A minibinder against a Pseudoalteromonas hemolysin

An arginine on one of the target's helices marked this site, with a hydrophobic patch on one side and a strand edge on the other. The target was the thermostable hemolysin of Pseudoalteromonas, possibly just one domain of it. All structures were computed, and each effect reflects a model's assessment of the interface, not a measurement.

Target: MLSVQQSHQTQVQEPAFVCTREGGQLRDRLERNIKQGFAAAYDAKISQFMPLLCELNIDDELCTLGLRSASQPLFIEQYLPASIEHFVGAKREHIFELGNLCSTHRKATLAHFVLMNEALYQVGAKYLVFCATRKVRALLKMLGVNCKEIGVANAQALQDPASWGSYYDNQPTICVVDLNEAHQRVLNTPVLFNIKQQCLQSSRELAVFLEVL

Starting binder: DDDDDADYDEAYEKMQDLFERFDRLYERKKKSKDGDDDEFFEELEELFDEFYELLDEFMGDGVFLEPM

Structure prediction before any mutation:
Amino acid sequence: MLSVQQSHQTQVQEPAFVCTREGGQLRDRLERNIKQGFAAAYDAKISQFMPLLCELNIDDELCTLGLRSASQPLFIEQYLPASIEHFVGAKREHIFELGNLCSTHRKATLAHFVLMNEALYQVGAKYLVFCATRKVRALLKMLGVNCKEIGVANAQALQDPASWGSYYDNQPTICVVDLNEAHQRVLNTPVLFNIKQQCLQSSRELAVFLEVL
Amino acid sequence: DDDDDADYDEAYEKMQDLFERFDRLYERKKKSKDGDDDEFFEELEELFDEFYELLDEFMGDGVFLEPM
Repeated sequence: MLSVQQSHQTQVQEPAFVCTREGGQLRDRLERNIKQGFAAAYDAKISQFMPLLCELNIDDELCTLGLRSASQPLFIEQYLPASIEHFVGAKREHIFELGNLCSTHRKATLAHFVLMNEALYQVGAKYLVFCATRKVRALLKMLGVNCKEIGVANAQALQDPASWGSYYDNQPTICVVDLNEAHQRVLNTPVLFNIKQQCLQSSRELAVFLEVL
Repeated sequence: DDDDDADYDEAYEKMQDLFERFDRLYERKKKSKDGDDDEFFEELEELFDEFYELLDEFMGDGVFLEPM
């Protein structure tokens, strides 16, 4: 349908947030950004994408990520000896998986995490699960976010591990974040709360997509 | 690198110190009267700059998570 050109009438730089499900020019662009990012970082050839993709642009920094509901099978369940609900105390409809994360730098990445956390909290999600490298786990610790490690992401569990290039050299681990705990951390951490308040409209937009996911 | 754990511990301590500085700034704002907003926002901007500089040292390569 229409492109995003009509949203650029103002002279003020504001965060730009977009979400999409499958299909369309926006979806194709987000998928290309993810492919290019993983190829540059890991020599990986990504061909699978989350049903919901979104992108935040702050000060010319981009962070693209994807989300799925555990009402469908999760990618990380390939690594686990049991379904995800056996590792967390919640129904699958309250569990979401994060993936396809591709970001350039600090502001967009952090802001996207914060706005995503708020959106997930608004829709009643209890747990966010994802596969994270050591660096990402250390970042979460630095921000005061508790991350429960429930398994090692062994590349041998995948059908085509070579397509991921060097990603598994980074010792990725299956992680669970309690979204109620993360919400309280944001409320009690002034820098994170300030970011949350700046991104409330984007969080509300994401929540609309999450409710029908 | 074998020194990555020591670097992460140092970054963690710097971030906790920075969070405490944010807390003190907001507590001063709560106790101040009107007319101090310009100084508050100026100090807040400086703290955000330091915060993002610390993140930039840590996140220079970008952040990537496995999809499916």

The 68-residue binder laid two helices over the patch, beside that arginine, target R106, and paired a short C-terminal strand with target L101 and S103. Each step altered the template, the best design so far. Substituted residues are always the binder's, and their contact partners the target's.

The first step made A11V and V63H, and predicted binding held steady. Position 11 only grazed target M142 either way. V63 had paired with the backbone of target S103 and rested on T109, whereas histidine lay against T104. New contacts from binder residues 65, 66 and 68 may have compensated. The template was unchanged.

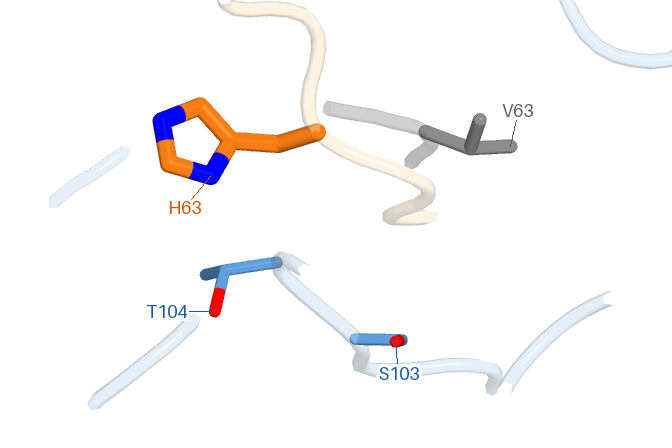
V63H near target S103 and T104, with the old side chain gray, the new one orange and target residues blue. Throughout, dashed lines are the polar contacts of just the one model drawn; only those that persist from model to model count as bonds in the text.

For the binder carrying F48P and L65I, predicted association was disfavored relative to the template. Isoleucine largely kept leucine's place in the pocket of target L98, L101, F130 and V136. Proline gave up F48's packing on target V191, N194 and I195, and as it also disrupts helices, it was the likelier culprit. Neither was kept.

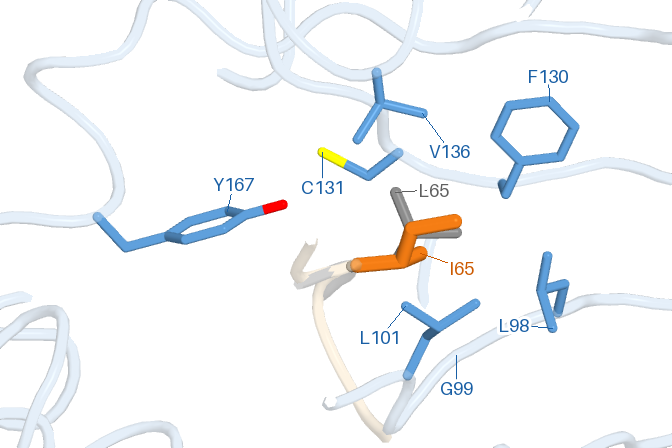
L65I among target L98, L101, F130 and V136.

Given P67L and M68Y, modelled binding stayed level. Position 67 traded target F38, N100 and W164 for C131. Tyrosine retained methionine's contacts with target M50 and F75, picked up N100 and W164, and hydrogen-bonded to target R68. The tail seemed to redistribute its contacts without net gain, and the template stood.

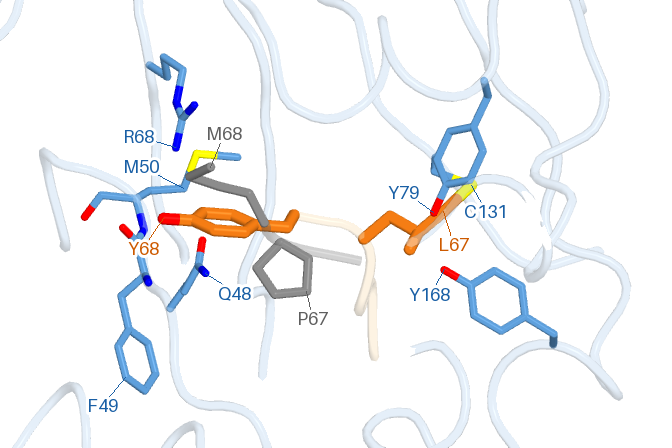
P67L and M68Y near target M50, R68 and C131.

With F48T and M59Q, the computed verdict was little change. Threonine made no lasting contact, so the ring at 48 looked dispensable. Glutamine left methionine's place on target T109 and L139 but formed hydrogen bonds with R106 and K135, perhaps offsetting the lost packing. The pair was not adopted.

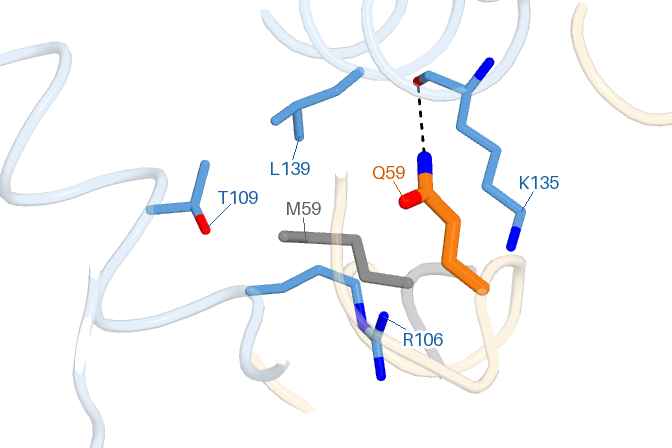
M59Q with target R106, T109, K135 and L139.

The binder carrying F19V, L44F, Y52F and M68I was predicted to associate less favorably than the template. It could not be placed reliably, leaving no new contacts to read. F19 had covered target L143, T189 and V191, and Y52 had lain on R106 and K107, while L44 merely brushed N194 and M68 sat on M50 and F75. Shrinking F19 may have opened a gap, but the cause was unresolved, and all were discarded.

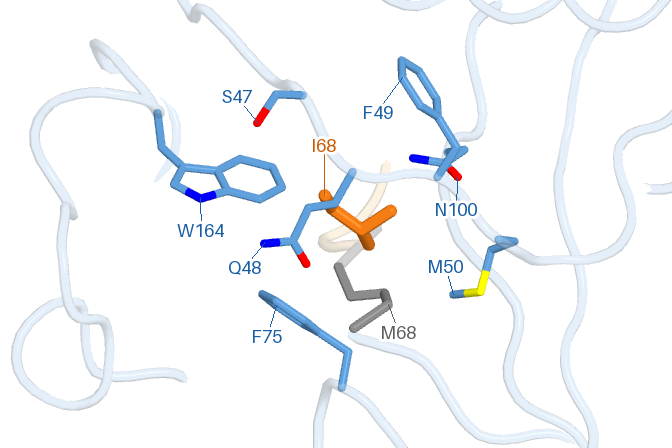
M68I near target M50, F75 and W164.

Given Y52W and E66M, predicted binding rose. Tryptophan preserved tyrosine's hold on target R106 and K107, and its larger ring reached L110, V191 and I195. E66 had hydrogen-bonded to target Y79, Y167 and Y168. Methionine instead entered the L98 pocket, a better fit for a nonpolar chain, as the strand slipped by one residue. Binder L65 moved onto target F38 and Y42, and binder F64 paired with S103. Either substitution could have supplied the gain, and both entered the template.

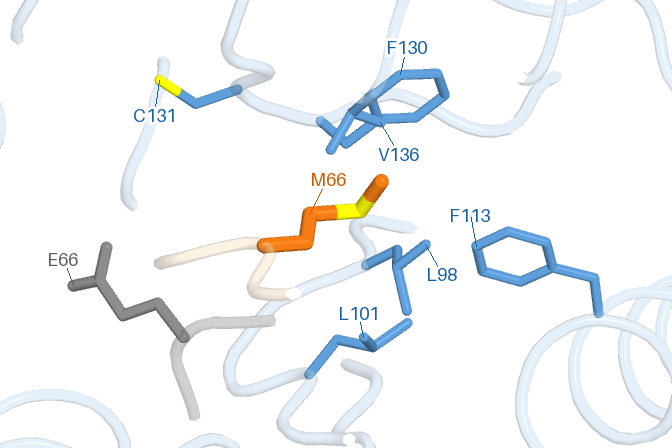
E66M among target L98, L101, F130 and V136, with the old binder overlaid on the new pose.

With L54I, V63I, L65I and M68Q, modelled binding improved. The strand returned to its earlier register. I63 paired with target S103 and packed on T109, K135 and L139, and binder F64 regained the F38 and Y42 surface. I65 took over the pocket, reaching target F113, while binder M66 moved onto F75, I76 and C131. I54 only skimmed target M142, and Q68 kept Q48 and F75 from methionine's broader footprint. Beta-branched isoleucines suit strands and may have settled this one, though no substitution was isolated. This became the template.

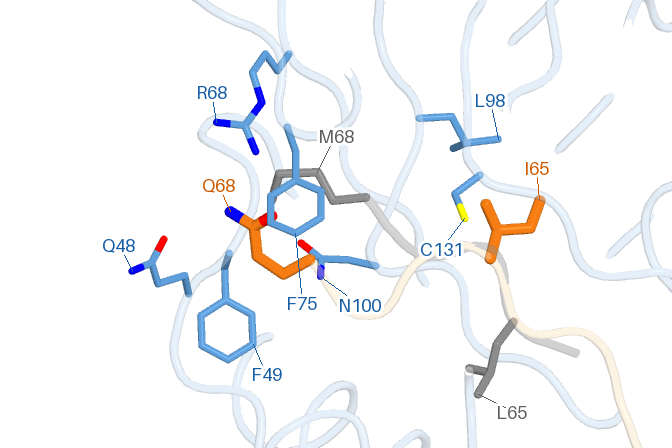
L65I and M68Q near target L98, N100, Q48 and F75, with the old binder overlaid on the new pose.

For the binder carrying K29Y and F64R, computed association fell below the template's. Position 29 had no persistent contact before or after. Arginine still lay along target F38, A41, Y42 and C102 and hydrogen-bonded to the G37 backbone, but a flexible, charged chain probably suited this aromatic surface less than a phenyl ring. The template was retained.

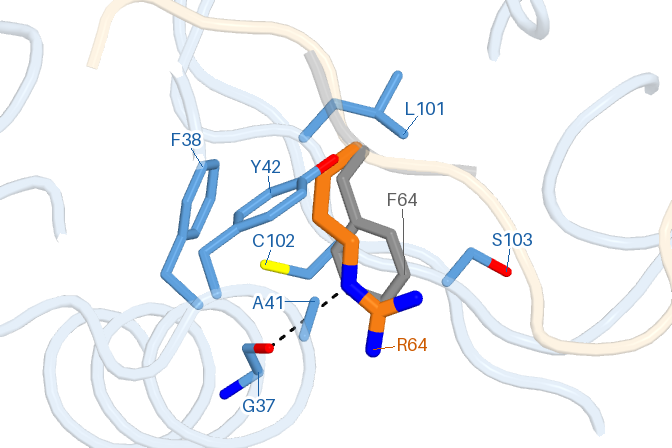
F64R against target G37, F38, A41 and Y42.

Given F51V, D56T, M59F and I65T, predicted binding dropped. F51 had packed on target L110, L143 and V191, and valine scarcely reached the last. T56 reduced the salt bridge with target R106 to a hydrogen bond, and polar T65 left the pocket for F38 and Y42. F59 shifted from target R106 and T109 to K135, A138, L139 and M142, apparently too little to repay those losses. None was carried forward.

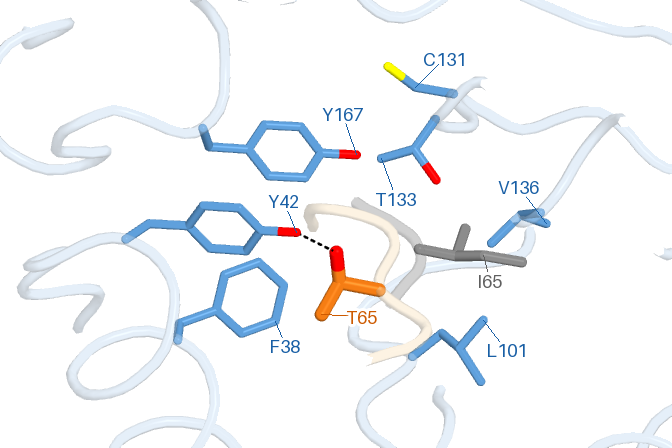
I65T near target F38, Y42, L101 and V136.

With F48E, L55F, I63V and M66G, expected binding was steady. E48 exchanged packing around target V191 for a hydrogen bond to N194. F55 extended leucine's reach to target L139, M142 and L143, while V63 kept the S103 pairing with less packing. Glycine surrendered methionine's contacts and bonded to target Y167 through its backbone, and binder P67 moved onto F75 and C131. Gains and losses may have cancelled, and the template stayed.

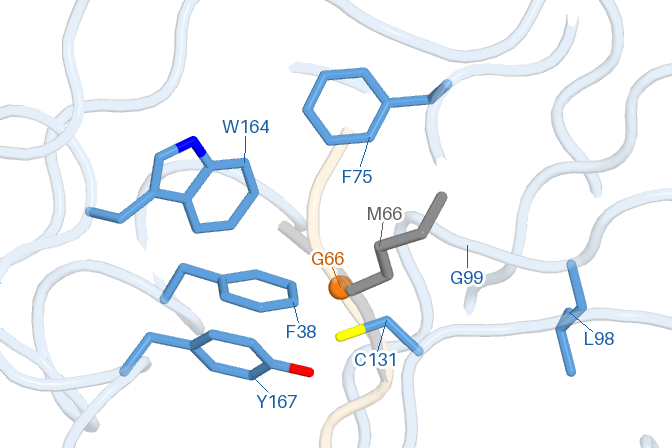
M66G near target F75, C131 and Y167.

The binder carrying Y26F, F51R, F58E and Q68F was strongly disfavored in the prediction, and was dropped. No trustworthy pose emerged. Y26 had rested on target P190 and Q68 on Q48 and F75. The likelier trouble was putting charges in place of F51 and F58, which had covered the hydrophobic patch from target L110 to L139, M142 and L143.

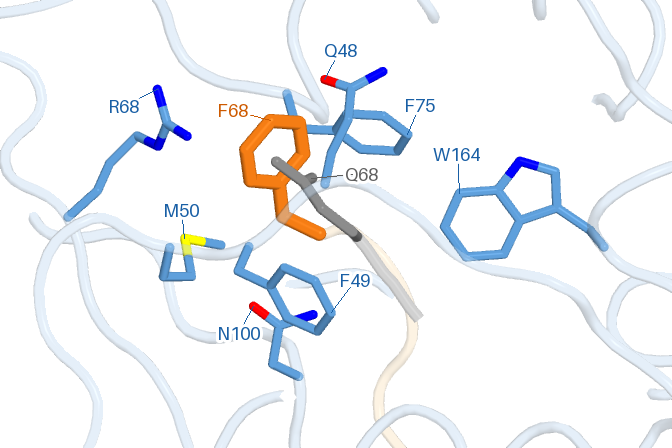
Q68F near target Q48, M50 and F75.

Given D61T and M66G, modelled binding stayed level, leaving the template in place. Position 61 remained marginal to target T104 and K135. Glycine again bonded to target Y167, with binder P67 filling in on F75 and C131. The methionine side chain therefore seemed to contribute little in this register.

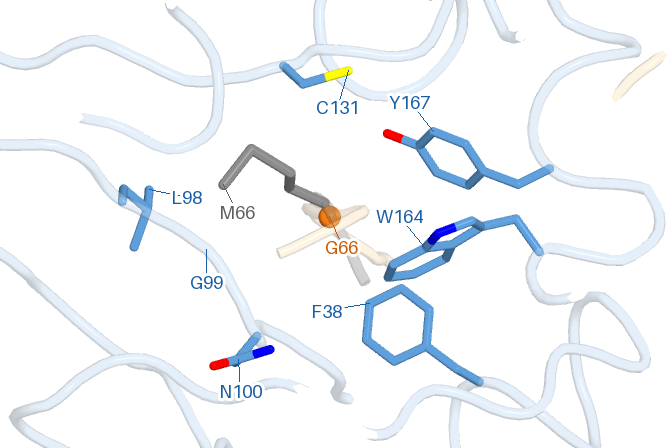
M66G near target N100, C131 and Y167.

With D5R and F51A, predicted binding worsened, and the pair was set aside. Arginine lost the salt bridge to target R134 and brought a like charge near it. Alanine lost the ring's packing on target L110, L143 and V191, and neighboring binder W52 lost V191 too. Both were plausible causes.

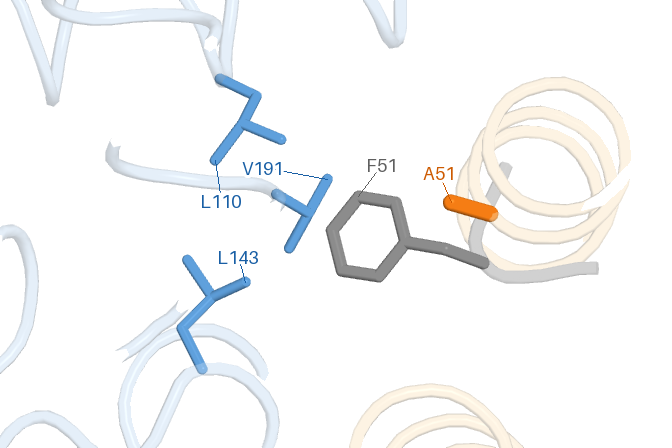
F51A facing target L110, L143 and V191.

For the binder carrying W52H, F64V, I65V and M66K, modelled association was less favorable than for the template. Histidine only grazed target V191, where tryptophan had spanned R106 to I195. Positions 64 to 66 lost all stable contact, leaving the F38 surface and L98 pocket behind. The valines were perhaps too small to anchor the strand, though the lysine may also have interfered. Nothing was kept.

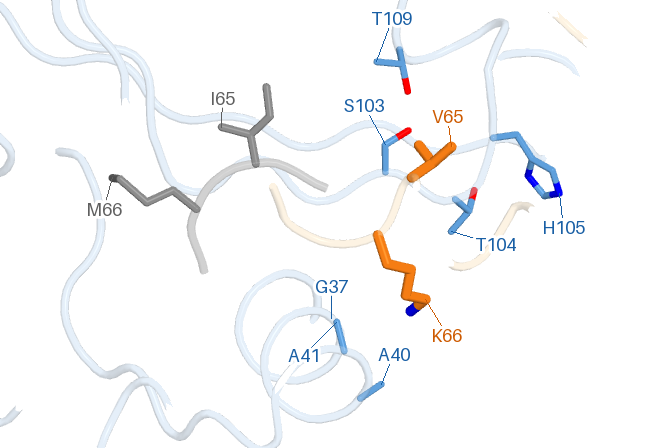
I65V and M66K near target A41, S103 and T104, with the old binder overlaid on the new pose.

Given D4E, M15D, F58L and F64M, predicted binding dropped sharply, and no dependable pose was found. D4 had been peripheral to target R134, but binder M15 and F58 had both covered M142, and F64 had lain on F38 and Y42. A charge beside target M142 and the removal of both rings probably undermined helices and strand together. The template survived.

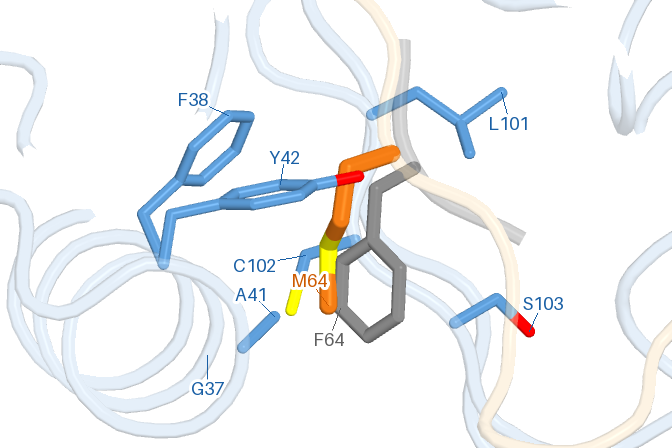
F64M near target F38, A41, Y42 and C102.

The best design came from the seventh step and carried Y52W, L54I, V63I, L65I, E66M and M68Q. Its interface was confidently modelled, with predicted binding far better than at the start.

Final binder: DDDDDADYDEAYEKMQDLFERFDRLYERKKKSKDGDDDEFFEELEELFDEFWEILDEFMGDGIFIMPQ

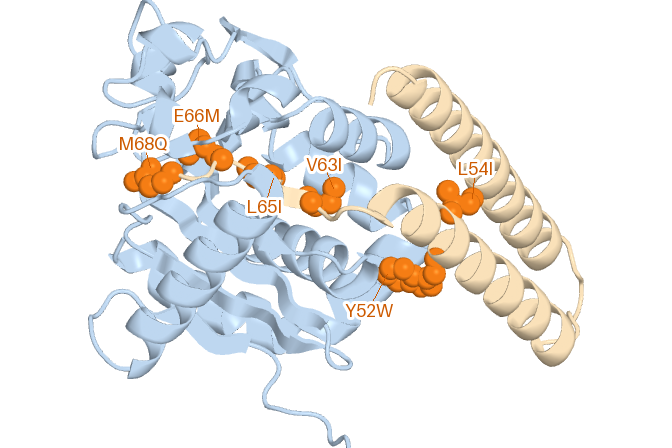
The final complex, with the target pale blue, the binder pale orange and side chains that differ from the start as orange spheres.

The predictions favored large hydrophobic side chains on the helices: F51 and W52 over target L110, L143, V191 and I195, and M15, F19 and F58 around target M142 and L143. Binder aspartates 5 and 56 complemented target R134 and R106. On the strand, they favored backbone pairing with target N100, L101 and S103, a branched aliphatic residue at 63, phenylalanine at 64 against target F38 and Y42, and isoleucine at 65 in the L98 pocket. Binder positions 48 and 66 to 68 were more forgiving. Since substitutions always came in groups, these preferences remain inferences, but the predictions argued against proline at 48, charges at 15, 51, 58 or 64, and smaller or polar replacements at 51, 52 or 65.